# Substitutions in a minibinder directed at a CheY-like protein

The starting design is a helical minibinder of 65 residues, and its target is a CheY-like chemotaxis protein from Flavobacteriaceae. The design has no reliably modelled position on the target, so none of its residues can initially be assigned a contact. All structures and binding effects described here are computed, and none is measured.

Target sequence: MIEPKKIILVDDNKIDLFVNQKIIELFDPDIQIKAFTKATSALCYLKILEFNKDFKSVFIPDAIVLDINMPEMDGFEFLCELEQLEIVKNNSIAVYMLSSSSYPEDMVKAKKHNLCSGYFNKPLTKAMLVNMLSYENSGFSLGNY

Starting binder sequence: SPTRRRAEAFLALRGEPDEEDTYILIGGWISKRYDESLIKQFLAAFVAGDLKKMKEVARKLLAAH

Modelled complex:
């Protein structure tokens, strides 16, 4: 039996969060979404999940969609913190970075992180969601922009 | 403690903790091994989606420490 897909969105821009959440809802209304406006709160949420030994009864994401430019802890700093968590190591959580613009330097940096499965431009598209949700994802992905 | 002071300053600026605030508060206290019973109560509320109870437990942890 296939369980509904679960996505975490992390983006300090509330408008971008709203837009991407609506795009996901239109793509598949059964997808469960948890949105965070701060990288630190998202990180702490994942630490709480890790502390709780019963992971299957709680929202463990299939994918994390992560903005790069955030105050206090940017997307790359958040990626580094994620790589240290056992819940991330043990659950095949895919991380995708989003950018408002496509700086080649950020793409190269994202590709060096094994946890990072792709780098896309905002907003999310249907093609990105198909790729992200494991229909045939087996490598680093670049979104159309 | 620095974590408690940060939590108190955060709440003073915003009044009542929102959902993200509760994750920051509880995440900080998990690493310090404070009051495992209250943290378990938070986790039960968290699994149930009971935001009101999550906020109550977060306030109890703040008051206890």

Each mutant is made from, and compared with, the best design so far, called the reference.

## E36R

The first mutant reverses the charge of Glu36, in the binder's third helix. The substitution is predicted to be neutral. The binder still lacks a dependable placement, and the starting design remains the reference.

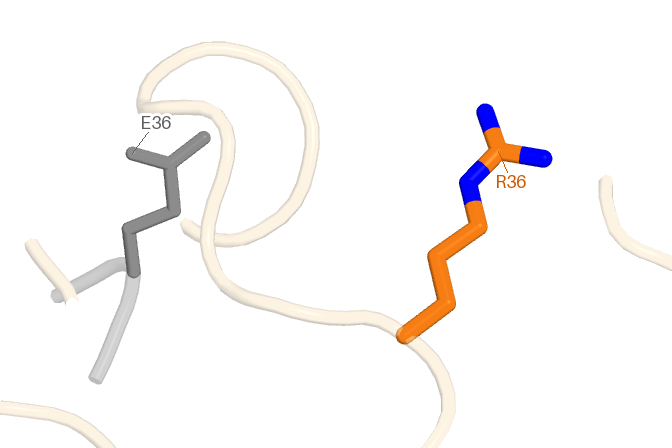
E36R, with the old binder overlaid on the new pose and no target residue near enough to draw; close-ups show old side chains in gray, new ones in orange and target residues in blue. Here and below, any dashes link polar atoms that lie close in one sampled model; only those that persist from model to model count as bonds in the text.

## E20Q

Glu20, in the binder's second helix, becomes glutamine, which keeps the shape but removes the charge. Predicted binding is essentially unchanged. With neither design reliably docked, this says little about the value of the charge.

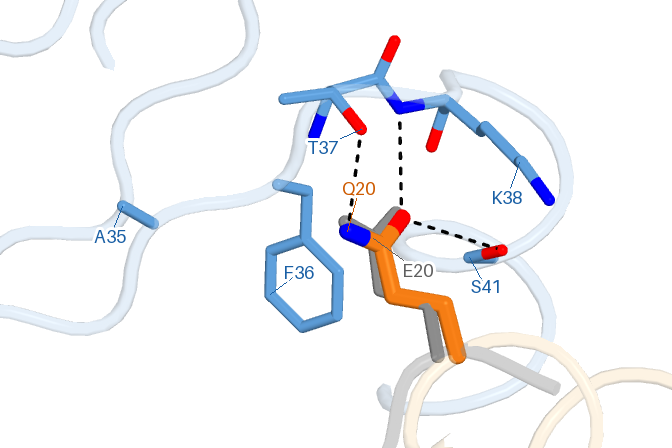
E20Q beside target Ala35, Phe36, Thr37, Lys38 and Ser41.

## I30Q/L43A

Ile30 in the binder's second helix becomes polar glutamine, and Leu43 in the third shrinks to alanine. The mutant is predicted to bind more weakly. Lost hydrophobic surface is a possible cause, although the placement remains too uncertain to tell.

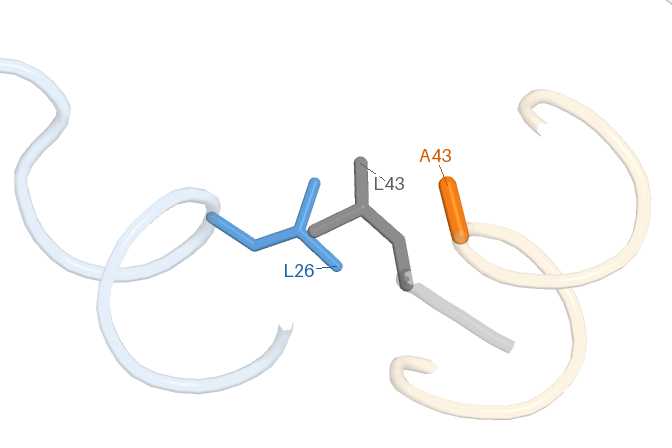
L43A near target Leu26, with the old binder overlaid on the new pose.

## G27D/L43Q

An aspartate replaces Gly27 in the binder's second helix, while Leu43 becomes glutamine. This pair is predicted to be deleterious. It makes both sites more polar, but yields no trustworthy complex in which to separate their effects.

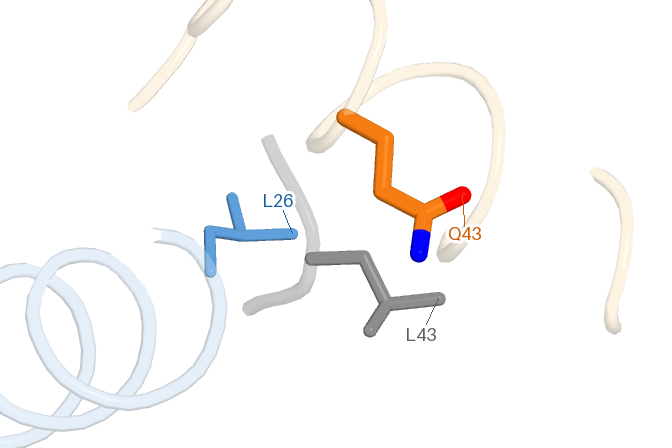
L43Q near target Leu26, with the old binder overlaid on the new pose.

## Y23N/I26K

Aromatic Tyr23 and aliphatic Ile26, about a turn apart on the binder's second helix, become asparagine and lysine. Weaker binding is predicted. Docking is still unresolved, so a need for nonpolar bulk on this face is only a conjecture.

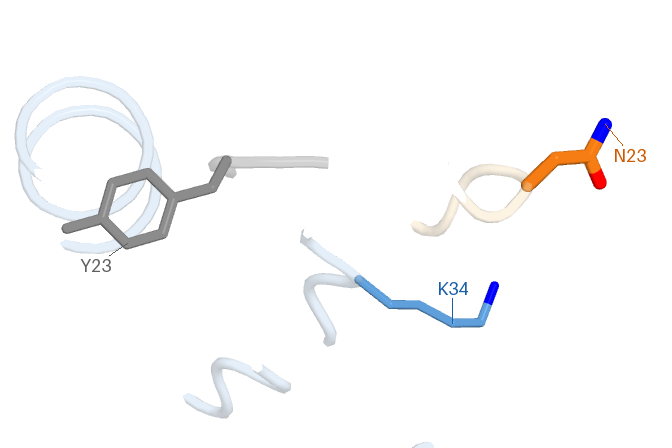
Y23N near target Lys34, with the old binder overlaid on the new pose.

## I39V/A58V

Ile39 in the binder's third helix loses one carbon, and Ala58 in the fourth gains two. Although modest, the substitutions are together predicted to be deleterious. No reliable contacts are available to explain why.

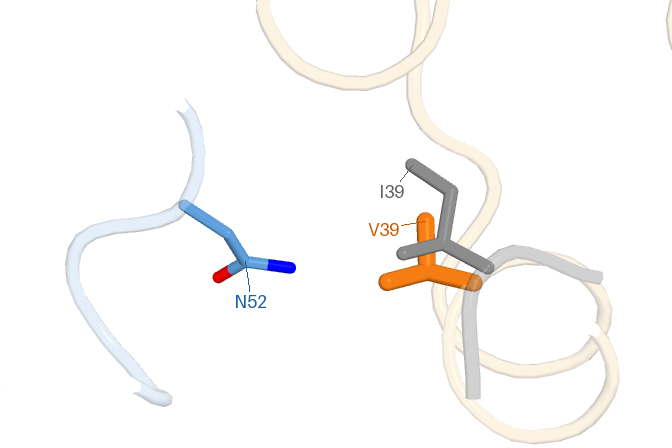
I39V near target Asn52, with the old binder overlaid on the new pose.

## I30V/E36D

Binder residues Ile30 and Glu36 are each shortened by one carbon while keeping their chemical character. The mutant is predicted to bind more weakly. Its position on the target is uncertain, leaving the cause open.

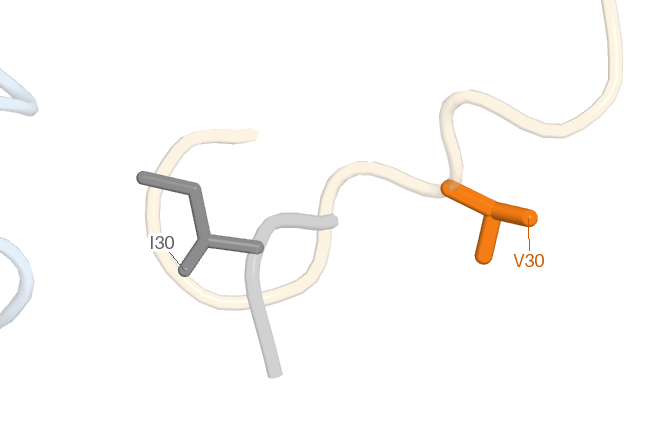
I30V, with the old binder overlaid on the new pose and no target residue near enough to draw.

## G27L

The binder's Gly27, which has no side chain, is replaced by leucine. The mutant is predicted to bind far more tightly and becomes the reference. A well-defined complex now emerges, with Leu27 resting against Cys44 and Lys47 on a target helix. Leucine may supply useful nonpolar contact with the cysteine and the lysine's hydrocarbon stem, and it also favors a helix more than glycine does.

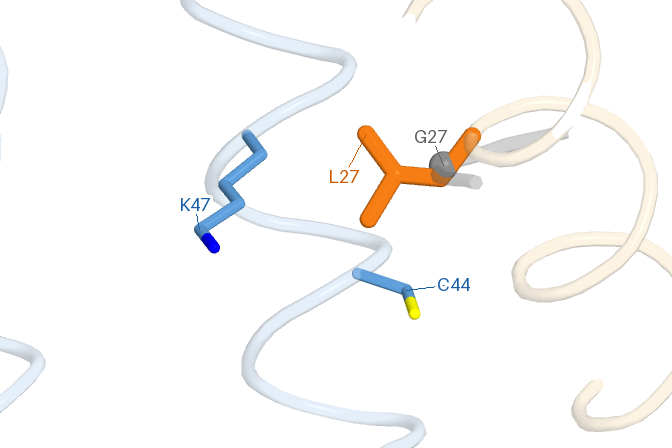
G27L beside target Cys44 and Lys47.

## S31D/E36V

On the Leu27 reference, binder Ser31, which makes no persistent target contact, becomes aspartate, and Glu36, which lies against target Phe51, becomes valine. The pair is predicted to be beneficial, and both substitutions are carried forward. Val36 keeps the Phe51 contact, while Asp31 has no stable partner on the target. Valine plausibly suits the aromatic ring better than a carboxylate does, but neither substitution is tested alone.

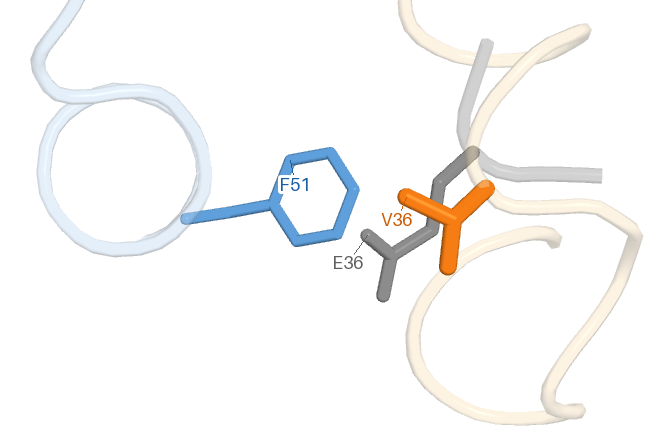
E36V beside target Phe51.

## L27G

Binder Leu27, in contact with target Cys44 and Lys47, reverts to glycine while Asp31 and Val36 stay. Binding is predicted to be far weaker. Gly27 holds no lasting contact and the binder docks differently, suggesting that leucine helps fix the orientation in this background.

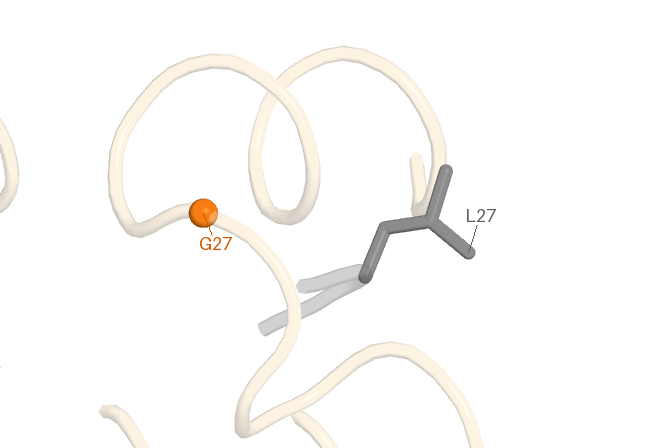
L27G, with the old binder overlaid on the new pose and no target residue near enough to draw.

## L27G/V36K

The same reversion, at the binder position facing target Cys44 and Lys47, is combined with lysine in place of Val36, which touches target Phe51. The combination is predicted to be strongly deleterious, and no dependable complex remains. Because L27G alone causes a large loss, the lysine's share is unclear.

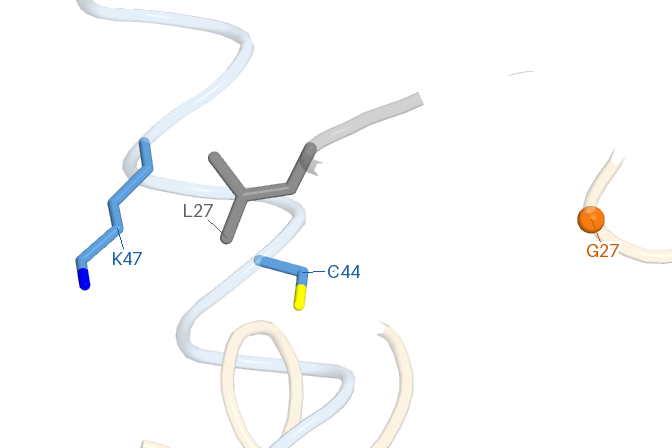
L27G beside target Cys44 and Lys47, with the mutant overlaid on the earlier design's pose.

## E20V

Valine replaces binder Glu20, which lies against target Phe36, Thr37 and Ser41. The glutamate also forms hydrogen bonds with Thr37 and Ser41 and with the backbone of target Thr37 and Lys38. The mutant is predicted to bind much more weakly, and its placement becomes unreliable. Valine's side chain cannot accept hydrogen bonds, so the substitution probably removes a polar anchor at the loop preceding the target helix.

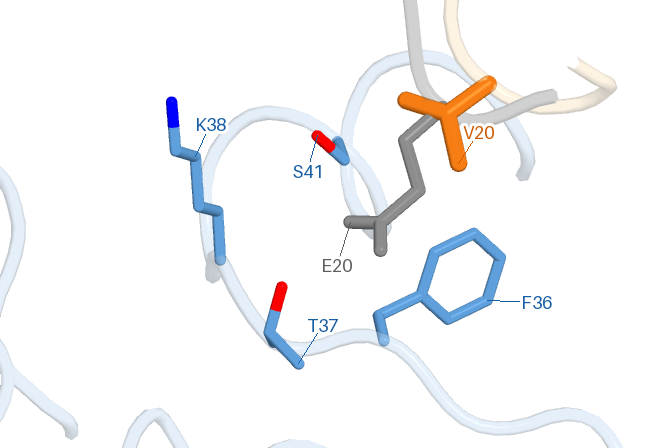
E20V beside target Phe36, Thr37, Lys38 and Ser41.

## T22V/V36K

Thr22, a residue of the binder's second helix with no regular target contact, becomes valine, and Val36, next to target Phe51, becomes lysine. The prediction is for weaker binding, so the reference is retained. Val22 stays off the interface, Lys36 still touches Phe51, and binder Ile24 gains a contact with target Ser41. A charge beside the ring may be unfavorable, but the contacts do not establish this.

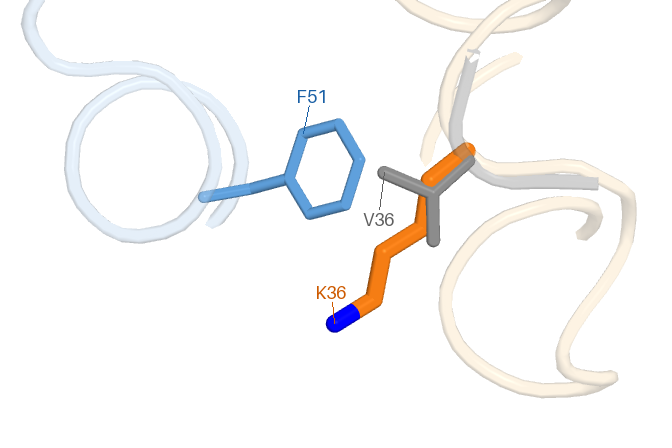
V36K beside target Phe51.

## I30P

Proline replaces Ile30, which sits in the binder's second helix and meets target Phe51. This is predicted to be highly deleterious. Pro30 makes no sustained contact, and the binder adopts another orientation. Proline cannot donate a backbone hydrogen bond, so it probably distorts the helix as well as removing a hydrophobic contact.

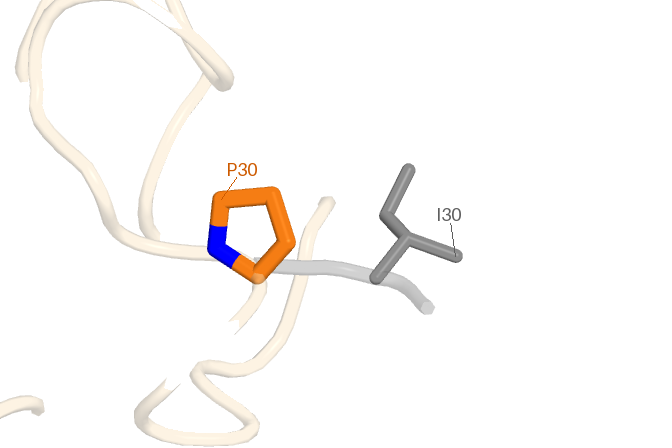
I30P, with the old binder overlaid on the new pose and no target residue near enough to draw.

## T22V/L27G

Binder Thr22, which lacks a consistent target partner, becomes valine, and Leu27, against target Cys44 and Lys47, becomes glycine. The mutant is predicted to bind far more tightly and is adopted as the reference. Gly27 only grazes Cys44, and Val22 has no persistent target contact. Three other binder residues gain contacts, however: Tyr23 with target Lys34, Ile24 with target Ser41, and Asp31 with target Lys47.

This mutant differs from the L27G single mutant only at position 22, so valine makes the difference when glycine is present. Its action appears indirect. It may steady the binder's own packing, allowing the small glycine to bring the helix closer to the target.

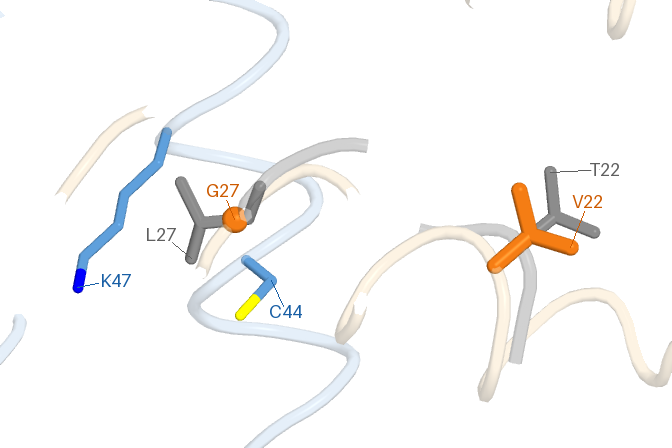
L27G and T22V, shown with target Cys44 and Lys47.

## E20L/I24L

Leucine replaces both binder Glu20, with its hydrogen bonds around target Thr37, Lys38 and Ser41, and Ile24, which touches that serine. The pair is predicted to be deleterious. Leu20 contacts target Phe36 and Ser41 but hydrogen-bonds only through its backbone, to Ser41. Leu24 touches target Thr40 and Ser41, while binder Tyr23 loses its packing against target Lys34. As with E20V, lost side-chain hydrogen bonds are the likely cause, though I24L may contribute.

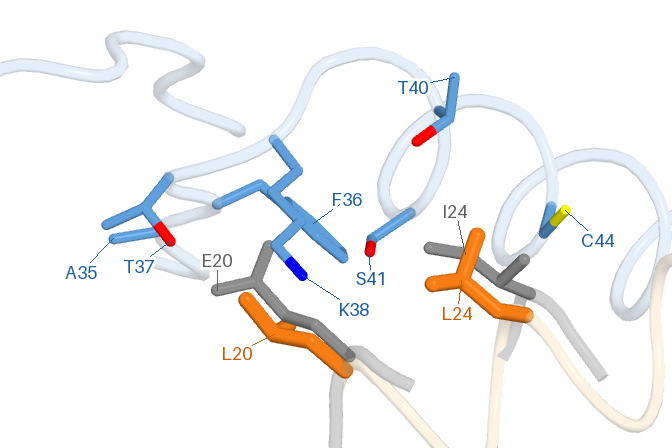
E20L and I24L among target Ala35, Phe36, Thr37, Lys38, Thr40, Ser41 and Cys44.

## I24V/V47I

Binder Ile24, against target Ser41, shrinks to valine, while Val47 in the third helix, against target Phe55 and Lys56, grows to isoleucine. The result is predicted to be neutral, and the reference stands. Val24 retains Ser41, and Ile47 retains Phe55 but not Lys56. Both sites seem to tolerate small changes in size, unless the effects cancel.

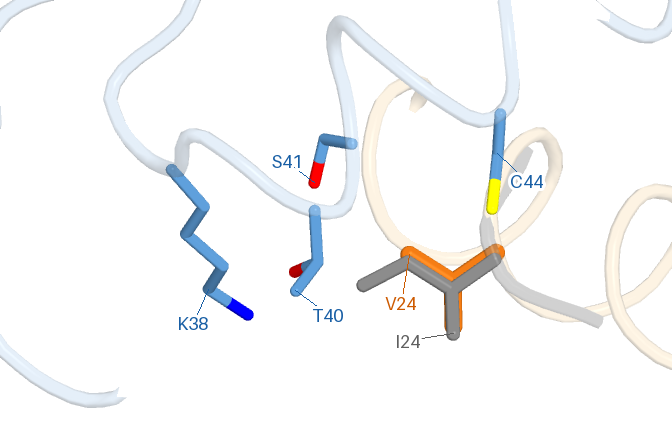
I24V near target Lys38, Thr40, Ser41 and Cys44.

## The resulting design

The best design overall is T22V/S31D/E36V relative to the start, with position 27 back at glycine. It has a confidently modelled interface and is predicted to bind far more tightly than the starting design.

Final binder sequence: SPTRRRAEAFLALRGEPDEEDVYILIGGWIDKRYDVSLIKQFLAAFVAGDLKKMKEVARKLLAAH

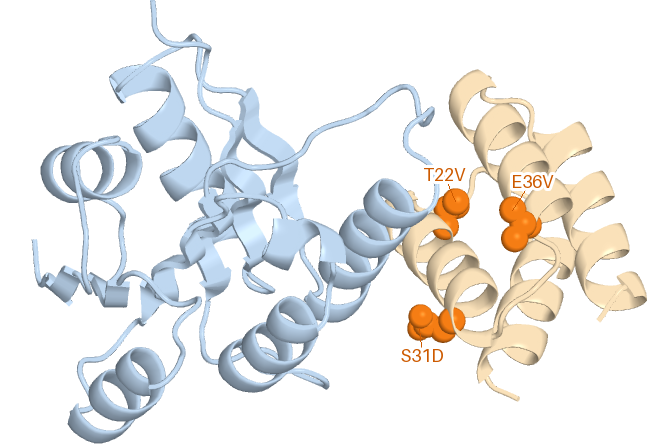
The final complex, with the target in pale blue, the binder in pale orange and side chains that differ from the start as orange spheres.

## What the target asks of a binder

At one end of the site, the predictions favor a hydrogen-bond acceptor at binder position 20, where glutamate engages the target's Thr37, Lys38 and Ser41. Acidic neighbors complement it, with binder Glu19 and Asp21 forming salt bridges to target Lys34 and Lys38. Further along, binder Asp31 pairs with target Lys47.

The rest of the modelled interface is largely hydrophobic. The binder's aromatic Tyr23 lies against target Phe36, Tyr45 and Ile48 and hydrogen-bonds to Lys34, while binder Ile26 and Ile30 also cover Ile48. Target Phe51 is surrounded by binder Ile30, Val36, Ile39, Lys40 and Leu43, the last of which extends to target Asn52 and Phe55. Binder positions 24 and 47 appear to accept valine or isoleucine, and position 27 depends on context, favoring leucine with Thr22 but working well as glycine with Val22.

The predictions argue against aliphatic residues at binder position 20, proline at 30, and Gly27 paired with Thr22. Lysine at 36 and smaller or more polar residues at 23, 26, 30, 39 and 43 also look unfavorable, although that evidence comes from double mutants, most without a reliable placement.